Engineer: What is the target?

Analyst: A plant UBC core domain-containing protein from Pentapetalae, possibly just one domain of it. The site is a patch of loops and helices mixing charged, polar and hydrophobic side chains.

Engineer: Here is the target sequence: MDDGDDIYMRSWTGTIIGPHNSVHEGRIYQLKLFCDKDYPEKPPTVRFHSRVNMTCVNHETGVVEPKKFGILANWQREYTMEDILTQLKKEMAAPHNRKLVQPPEGTYF

And the starting antibody Fv: VH: EVKLEESGGGLVQPGGSMKLSCAASGFTFSKVYLDWVRQSPEKGLEWVAEIERKSDDYATNYAESVKGRFTISRDDSRSVVYLQMNNLKPEDTGIYYCTGNSNQYWGQGTTLTVSS VL: DIVLTQSPASLAVSLGQRATISCRASESDSNDDHVVRNWFQQKAGQPPKFLIYATSLLNSGVPARFSGSGSGTDFSLIIHPVEEDDTAVYFCQQFSEDSTTFGGGTKLEIK

Here is the predicted structure of the unmutated complex.
Amino acid sequence: MDDGDDIYMRSWTGTIIGPHNSVHEGRIYQLKLFCDKDYPEKPPTVRFHSRVNMTCVNHETGVVEPKKFGILANWQREYTMEDILTQLKKEMAAPHNRKLVQPPEGTYF
Amino acid sequence: EVKLEESGGGLVQPGGSMKLSCAASGFTFSKVYLDWVRQSPEKGLEWVAEIERKSDDYATNYAESVKGRFTISRDDSRSVVYLQMNNLKPEDTGIYYCTGNSNQYWGQGTTLTVSS
Amino acid sequence: DIVLTQSPASLAVSLGQRATISCRASESDSNDDHVVRNWFQQKAGQPPKFLIYATSLLNSGVPARFSGSGSGTDFSLIIHPVEEDDTAVYFCQQFSEDSTTFGGGTKLEIK
């Protein structure tokens, strides 16, 4: 299990640089993506480590709530971790997120 | 330190016009949304208008009660936001606050009284 | 149109006790889970002060005795323990991408 054979639980670290023309601009966000035994049939669990205020992110835990984030809500087994991160970056720039007050930079869940 | 300072309020007769100004400092003015919010005893706090950033083409939105009569504008080089108010009605009476960053920053307010 | 109804309109709370202020949105927009719920404090003769954002996050400098919670159309501000300095009117707010609505306010007095 601890040698990384992809058999069971896998954890990836992701990084997002806040998109231009957003309240997230210039910030570096660290995330964890966790795959259990049901991956890739089910999406990974996605959690921000860096504090962020987005409508799809639980403000207490940092978990991206699948019901509120399209790629996780309508998961397909062909989607990748890069697809998730790309769509999260696009979500940061969406109209409903671009005005949100953000926690102080450098704070964590 | 963030500062927002409104000016231009006063007494005006119904049907008159007035222009409010708000000078801002302590944040990157060009990167924040700016709003006007007013307060009266009868209606409490009431959002009036917003103006978005240059990167959003300075898009504006207005409360239905002021559409067509009020115009919000901004001058990023001077860090000032304006509210031009035309065809004023008694119902427009109140304290007008300049706010920034989605109502995180508030000025002290300037009072508008519309009365004959 | 969304209406925010605050309750109670006023309350008097003994020093050191708990104050709970409720806010209810007239409807939940099921096509827009993107609404944001904030709280403001306004002391006599002052502008509103930004207190809580995103339902439960404290603005910088706000004491930990303030907290917020909520789900669906209902959200609350809790002050525990109440201190003398908390005498104010408290406003809830629902903010979405192109609209902002404030509640009618709740006056808190310390007995």
């Amino acid at each position: 299990m601890d040698d990384g054979d992809d058999i069971y639980m896998r954890s990836w670290t992701g990084t997002i640089i806040g998109p231009h023309n957003s309240v997230h601009e210039g910030r570096i966000y660290q995330l964890k993506l966790f795959c259990d035994k049901d991956y890739p049939e089910k999406p990974p669990t996605v959690r921000f480590h860096s504090r962020v205020n987005m409508t799809c992110v639980n403000h207490e835990t940092g978990v991206v709530e699948p019901k509120k984030f399209g790629i996780l809500a309508n998961w397909q087994r062909e989607y990748t971790m890069e697809d998730i991160l790309t769509q999260l970056k696009k979500e940061m720039a969406a109209p409903h997120n671009r005005k949100l007050v953000q926690p102080p930079e450098g704070t964590y869940f | 330190e963030v500062k927002l300072e409104e000016s231009g309020g006063g007494l005006v007769q119904p049907g008159g016009s007035m222009k409010l100004s708000c000078a801002a400092s302590g944040f990157t003015f060009s990167k924040v949304y700016l709003d006007w919010v007013r307060q009266s005893p009868e209606k409490g706090l009431e959002w009036v208008a917003e103006i978005e950033r240059k990167s959003d083409d300075y898009a504006t939105n207005y409360a239905e009660s002021v559409k067509g009569r009020f115009t919000i504008s901004r001058d990023d080089s001077r860090s000032v936001v304006y509210l031009q108010m035309n065809n004023l009605k008694p119902e427009d009476t109140g304290i007008y606050y300049c706010t920034g960053n989605s109502n995180q920053y508030w000025g002290q307010g300037t009072t508008l009284t519309v009365s004959s | 149109d969304i209406v925010l109804t605050q309750s109670p309109a006023s309350l008097a709370v003994s020093l050191g006790q708990r104050a709970t202020i409720s806010c209810r949105a007239s409807e939940s927009d099921s096509n827009d889970d993107h609404v944001v719920r904030n709280w403001f404090q306004q002391k006599a003769g002052q502008p509103p002060k930004f207190l809580i954002y995103a339902t439960s996050l404290l603005n910088s400098g706000v004491p930990a005795r303030f907290s917020g919670s909520g789900s669906g159309t209902d959200f609350s501000l809790i002050i525990h323990p109440v201190e003398e300095d908390d005498t104010a009117v408290y406003f809830c707010q629902q903010f979405s991408e192109d609209s902002t609505t404030f509640g009618g306010g709740t006056k808190l007095e310390i007995k």

How do they meet?

Analyst: Every structure and binding effect here is computed, not measured. Numbering runs sequentially along each chain. HC and LC mark the antibody's heavy and light chains, and unmarked residues are the target's. HC Glu50, HC Glu52 and HC Asp56 form salt bridges with the Arg98–Lys99 pair, while the LC contacts His59, Pro95, His96, Leu100 and Val101. Each variant is compared with the parent, the best design so far.

Engineer: What does HC Glu50Met/HC Ser55Leu/LC Phe95Val do?

Analyst: It ranks worse, with no reliable pose. Methionine cannot keep HC Glu50's salt bridge to Lys99, a plausible cost, though the other edits also alter residues grazing Asn21 and Lys99.

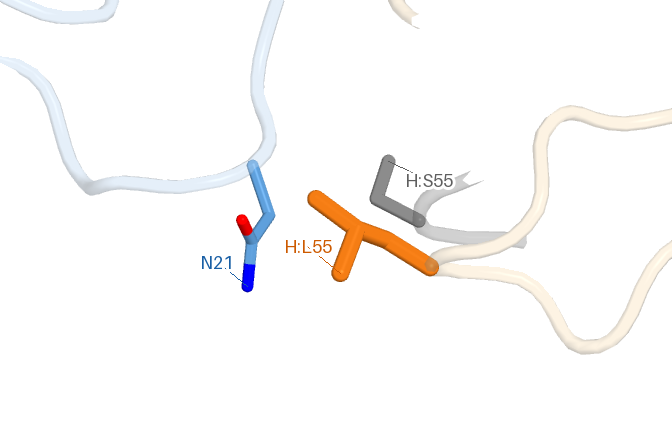
HC Ser55Leu near Asn21, with the old side chain gray, the new one orange and target residues blue. The close-ups each come from a single predicted structure, whose polar contacts are dashed; only those that persist from model to model count as bonds in the text.

Engineer: And HC Arg53Glu, in CDR-H2?

Analyst: The charge reversal is predicted to be deleterious, and the pose becomes uncertain. The arginine only brushes Asn21 and Ser22, but an acid might be repelled by Glu25 in that same loop.

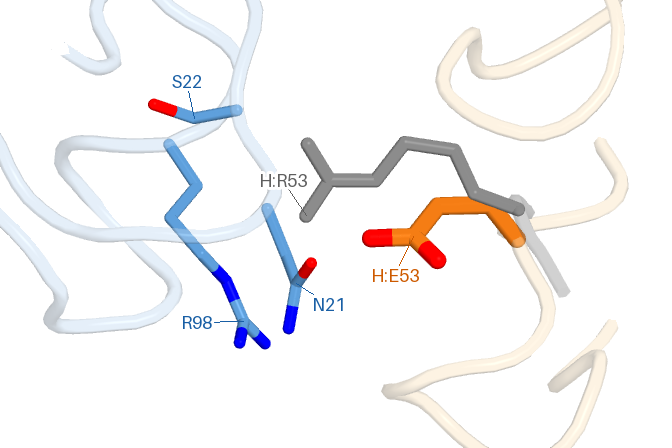
HC Arg53Glu with Asn21, Ser22 and Arg98.

Engineer: What about HC Arg53Asn/HC Ser55Ala/LC His34Arg?

Analyst: This variant ranks worse and cannot be placed reliably. LC His34 hydrogen-bonds and packs with His96, which a long, charged arginine may not reproduce. The HC edits replace marginal contacts, but could also contribute.

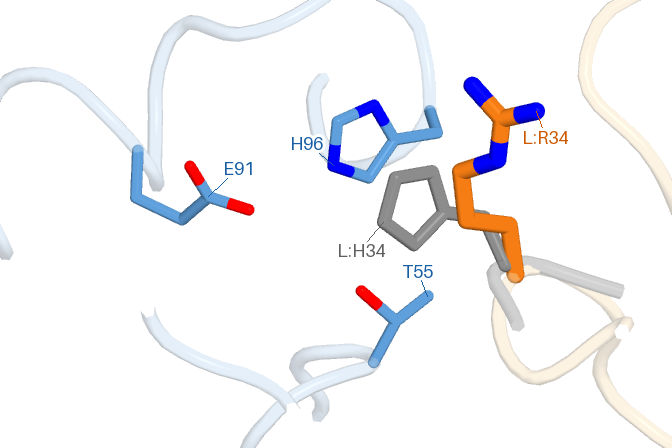
LC His34Arg with Thr55, Glu91 and His96.

Engineer: HC Tyr33Gln/HC Ser55Tyr/HC Ser102Asp?

Analyst: Predicted to be deleterious, with no dependable pose. HC Tyr33 lies against Arg98 and Lys99 and hydrogen-bonds to Arg98, while HC Ser102 bonds to the Lys99 backbone. Disturbing either could be costly.

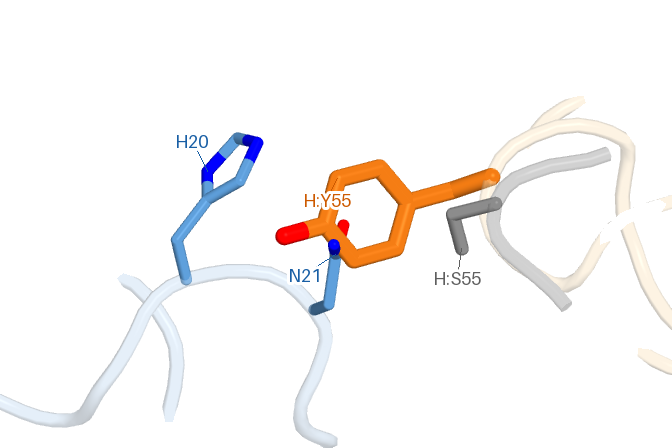
HC Ser55Tyr near His20 and Asn21, with the variant overlaid on the parent's pose.

Engineer: How does LC Ala54Leu/LC Ser96Asn fare?

Analyst: It ranks better and becomes the parent. In CDR-L2, alanine only skims Asn53 and His59, whereas leucine reaches Leu100, a natural hydrophobic partner. LC position 96 has no stable contact either way. HC Ser55 gains a hydrogen bond to Glu25, and LC Tyr53 loses its packing on Val101. Neither edit is isolated.

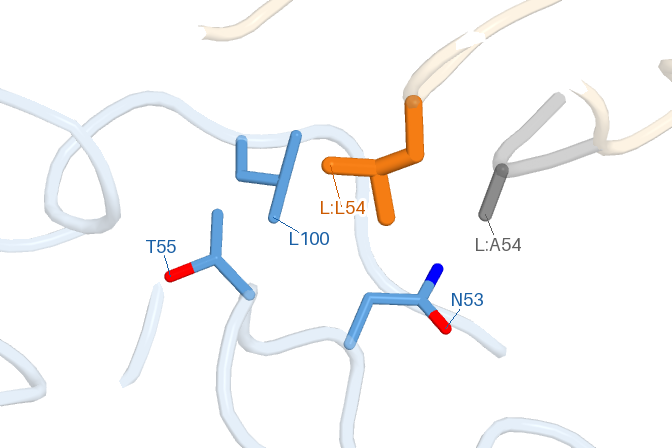
LC Ala54Leu with Asn53, Thr55 and Leu100.

Engineer: What about LC Val35Leu, in CDR-L1?

Analyst: It ranks worse, and the pose is unreliable. The valine has no lasting contact with the target, so the contacts don't explain this.

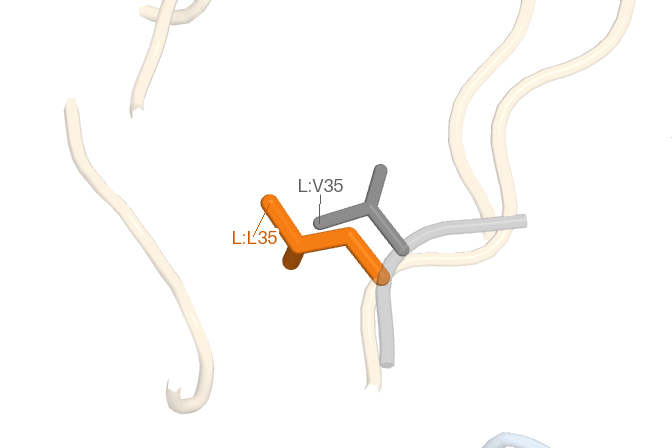
LC Val35Leu, with no target residue close enough to show.

Engineer: HC Asn101Leu/LC Leu54Tyr?

Analyst: The pair is predicted to be strongly deleterious, leaving no credible pose. Tyrosine may be too bulky where LC Leu54 meets Leu100, although replacing HC Asn101, which grazes Val101, could also upset CDR-H3.

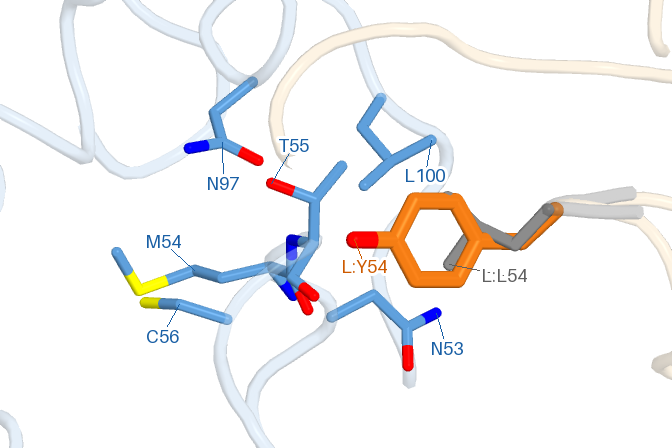
LC Leu54Tyr near Asn53, Thr55 and Leu100, with the variant overlaid on the parent's pose.

Engineer: And HC Ser102Trp/LC Asp33Gln?

Analyst: That ranks worse, without a settled pose. Tryptophan may crowd the spot where serine bonds to the Lys99 backbone. LC Asp33 rests against Lys68 and bonds to Thr55 through its own backbone, and glutamine removes its complementary charge.

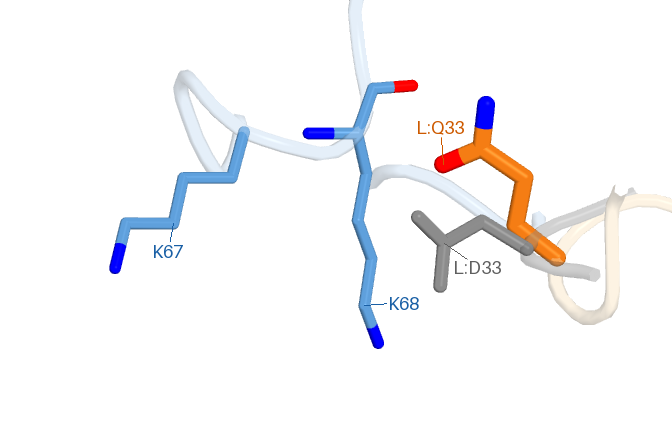
LC Asp33Gln with Lys67 and Lys68.

Engineer: What happens with HC Tyr33Glu/LC Asp33Phe?

Analyst: It ranks far worse and cannot be positioned with confidence. The aromatic ring against Lys99 goes, as does the acid beside Lys68. A charge that suits lysine may not replace the ring's packing.

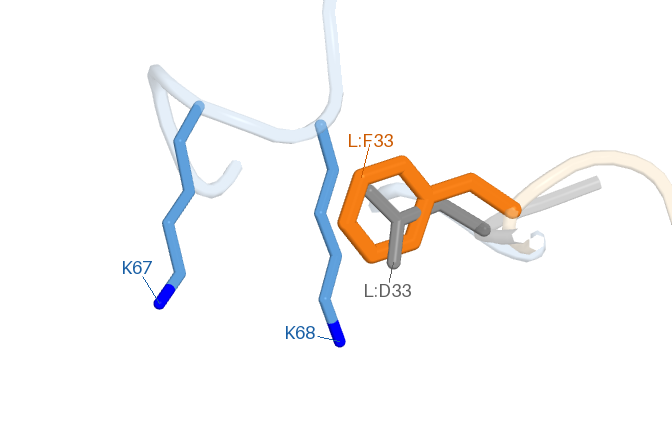
LC Asp33Phe with Lys67 and Lys68.

Engineer: HC Arg53Ile/HC Ser55Asn?

Analyst: This variant is predicted to be strongly deleterious, with an uncertain pose. In this parent, HC Arg53 bonds to the Ser22 backbone and forms a salt bridge with Glu25, which HC Ser55 also hydrogen-bonds. Isoleucine's side chain can do neither job, a likely part of the loss.

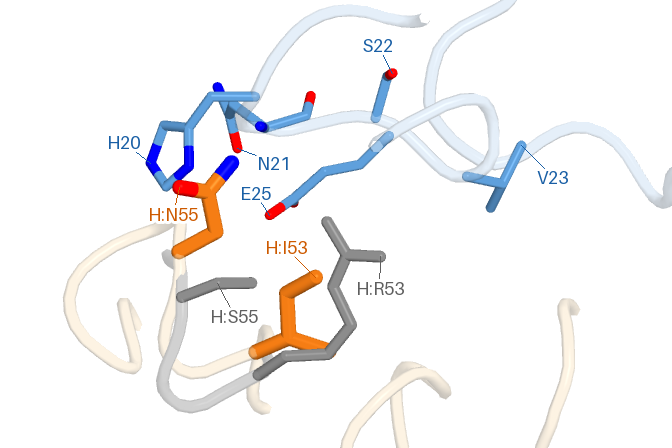
HC Arg53Ile/HC Ser55Asn near Ser22 and Glu25, with the variant overlaid on the parent's pose.

Engineer: What about LC Val35Leu/LC Val36Phe/LC Leu54Ala?

Analyst: It ranks far better and is the new parent. The pose shifts. LC Leu35 packs against Asn53, Thr55 and Leu100, and LC position 36 trades His96 for Thr55 and Leu100. LC position 54, alanine again, gives up Leu100. HC Lys31 gains a salt bridge with Glu25, while HC Glu52 loses its bridge to Lys99.

Since LC Val35Leu alone ranks worse in the same parent, its effect depends on its companions. Perhaps shrinking LC position 54 lets a larger CDR-L1 cover Leu100.

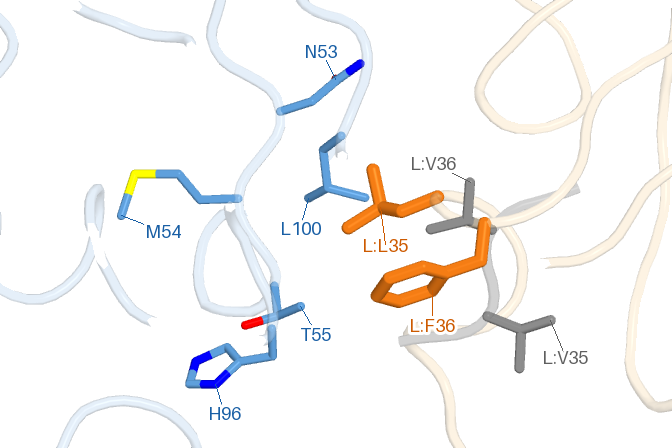
LC Val36Phe/LC Val35Leu near Asn53, Thr55 and Leu100, with the old binder overlaid on the new pose.

Engineer: HC Glu52Gln/LC Asp32His/LC Leu35Ile?

Analyst: Predicted to be strongly deleterious. All three positions lose stable contact: the salt bridges from HC Glu52 to Arg98 and LC Asp32 to Lys68 vanish, along with LC Leu35's packing. Isoleucine branches closer to the backbone and may fit poorly, but the lost charges confound that reading.

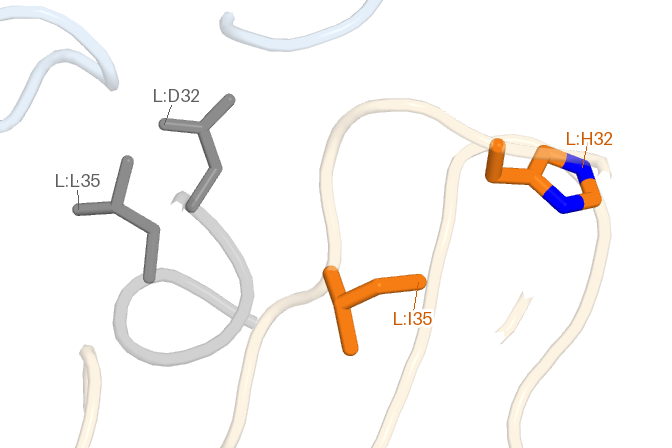
LC Leu35Ile/LC Asp32His, with the old binder overlaid on the new pose and no target residue close enough to show.

Engineer: How about LC Phe36Leu/LC Leu57Phe/LC Phe95Tyr?

Analyst: It ranks far worse, with no trustworthy pose. Both original phenylalanines press on Leu100, so shrinking one and adding a hydroxyl to the other may spoil that hydrophobic cluster. LC Leu57 only skims Asn53 and Pro103.

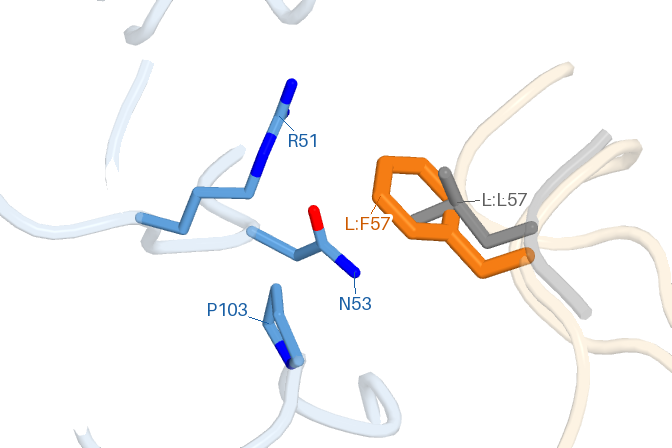
LC Leu57Phe with Arg51, Asn53 and Pro103.

Engineer: HC Lys31Arg/HC Glu50Gln/HC Ser55Leu?

Analyst: This ranks far worse. Arginine only grazes Glu25, where lysine forms a salt bridge, and glutamine reduces the Lys99 bridge to a hydrogen bond. HC position 55 moves from Asn21 to Glu25, and HC Ser102 loses the Lys99 backbone. HC Glu52 picks up Lys99, apparently without compensating.

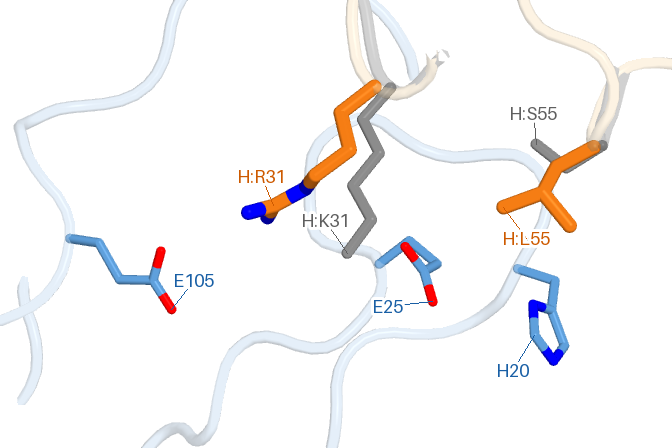
HC Ser55Leu/HC Lys31Arg near His20, Glu25 and Glu105, with the old binder overlaid on the new pose.

Engineer: And LC Asp32Thr?

Analyst: It is predicted to be neutral, so the parent stays. Threonine keeps the packing against Thr55 but drops the Lys68 salt bridge, suggesting that this bridge adds little.

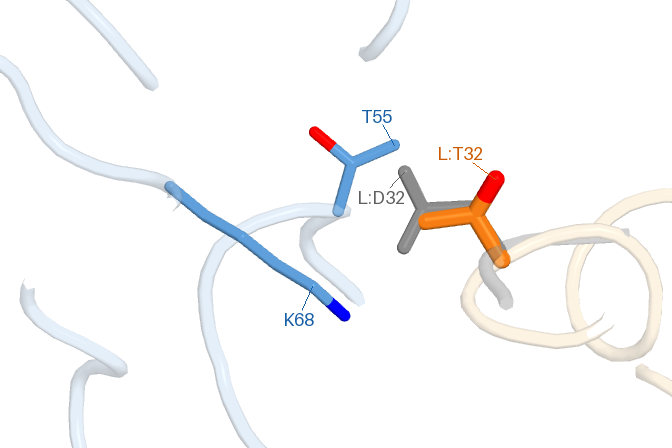
LC Asp32Thr with Thr55 and Lys68.

Engineer: What does HC Arg53Gln/LC His34Leu/LC Asn96Trp do?

Analyst: The combination is predicted to be strongly deleterious. Each position loses a hydrogen bond: HC Arg53 to the Asn21 backbone, LC His34 to His59, and LC Asn96, through its own backbone, to Lys99. The replacements make glancing contact at most, and their separate costs are unknown.

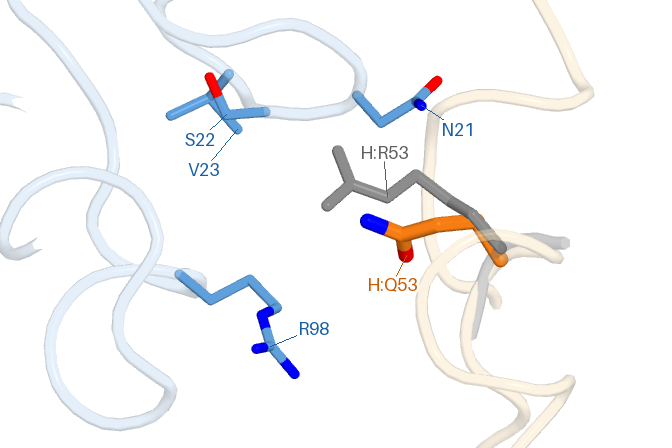
HC Arg53Gln with Asn21, Ser22, Val23 and Arg98.

Engineer: What about HC Asp56Leu, in CDR-H2?

Analyst: It ranks better and is carried forward, although it gives up a salt bridge with Arg98 and the leucine only brushes Asn21. HC Arg53 exchanges the Asn21 backbone for those of His20 and Ser22 and gains a salt bridge with Glu25. The benefit may therefore be indirect, with HC Glu50 and HC Glu52 sufficient for Arg98.

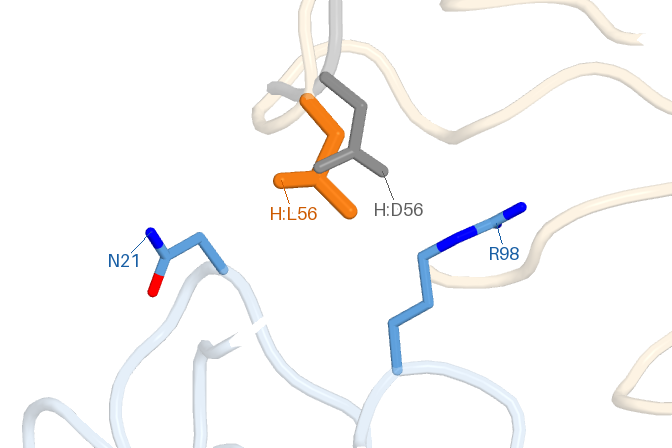
HC Asp56Leu with Asn21 and Arg98.

Engineer: Which design is best overall?

Analyst: That one, which is HC Asp56Leu/LC Val35Leu/LC Val36Phe/LC Ser96Asn relative to the start. It ranks far better than the starting design, with a confidently predicted interface.

Its sequence: VH: EVKLEESGGGLVQPGGSMKLSCAASGFTFSKVYLDWVRQSPEKGLEWVAEIERKSLDYATNYAESVKGRFTISRDDSRSVVYLQMNNLKPEDTGIYYCTGNSNQYWGQGTTLTVSS VL: DIVLTQSPASLAVSLGQRATISCRASESDSNDDHLFRNWFQQKAGQPPKFLIYATSLLNSGVPARFSGSGSGTDFSLIIHPVEEDDTAVYFCQQFNEDSTTFGGGTKLEIK

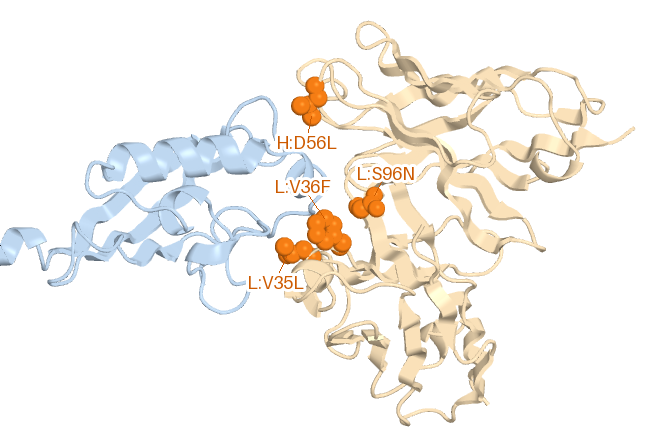
The final complex, with the target pale blue, the binder pale orange and side chains that differ from the start as orange spheres.

Engineer: So what does this target want from a binder?

Analyst: The predictions favor hydrophobic cover around Leu100, from LC Leu35, LC Phe36 and LC Phe95, alongside a small LC Ala54. Aromatic LC Phe50 and LC Tyr53 cover Val101.

They also favor matched charges: acids at HC positions 50 and 52 facing the Arg98–Lys99 pair, and HC Lys31 and HC Arg53 facing Glu25. HC Tyr33 supplies a ring against Lys99, the small HC Ser102 bonds to that lysine's backbone, and LC His34 hydrogen-bonds to His59. Not every salt bridge is needed, since LC position 32 tolerates threonine and HC position 56 does better with leucine.

The predictions argue against reversing HC Arg53's charge. More tentatively, because those edits come in groups, they argue against neutralizing HC Glu50 or HC Glu52, replacing HC Tyr33, putting bulk at HC position 102, or reshaping the finished cluster around Leu100.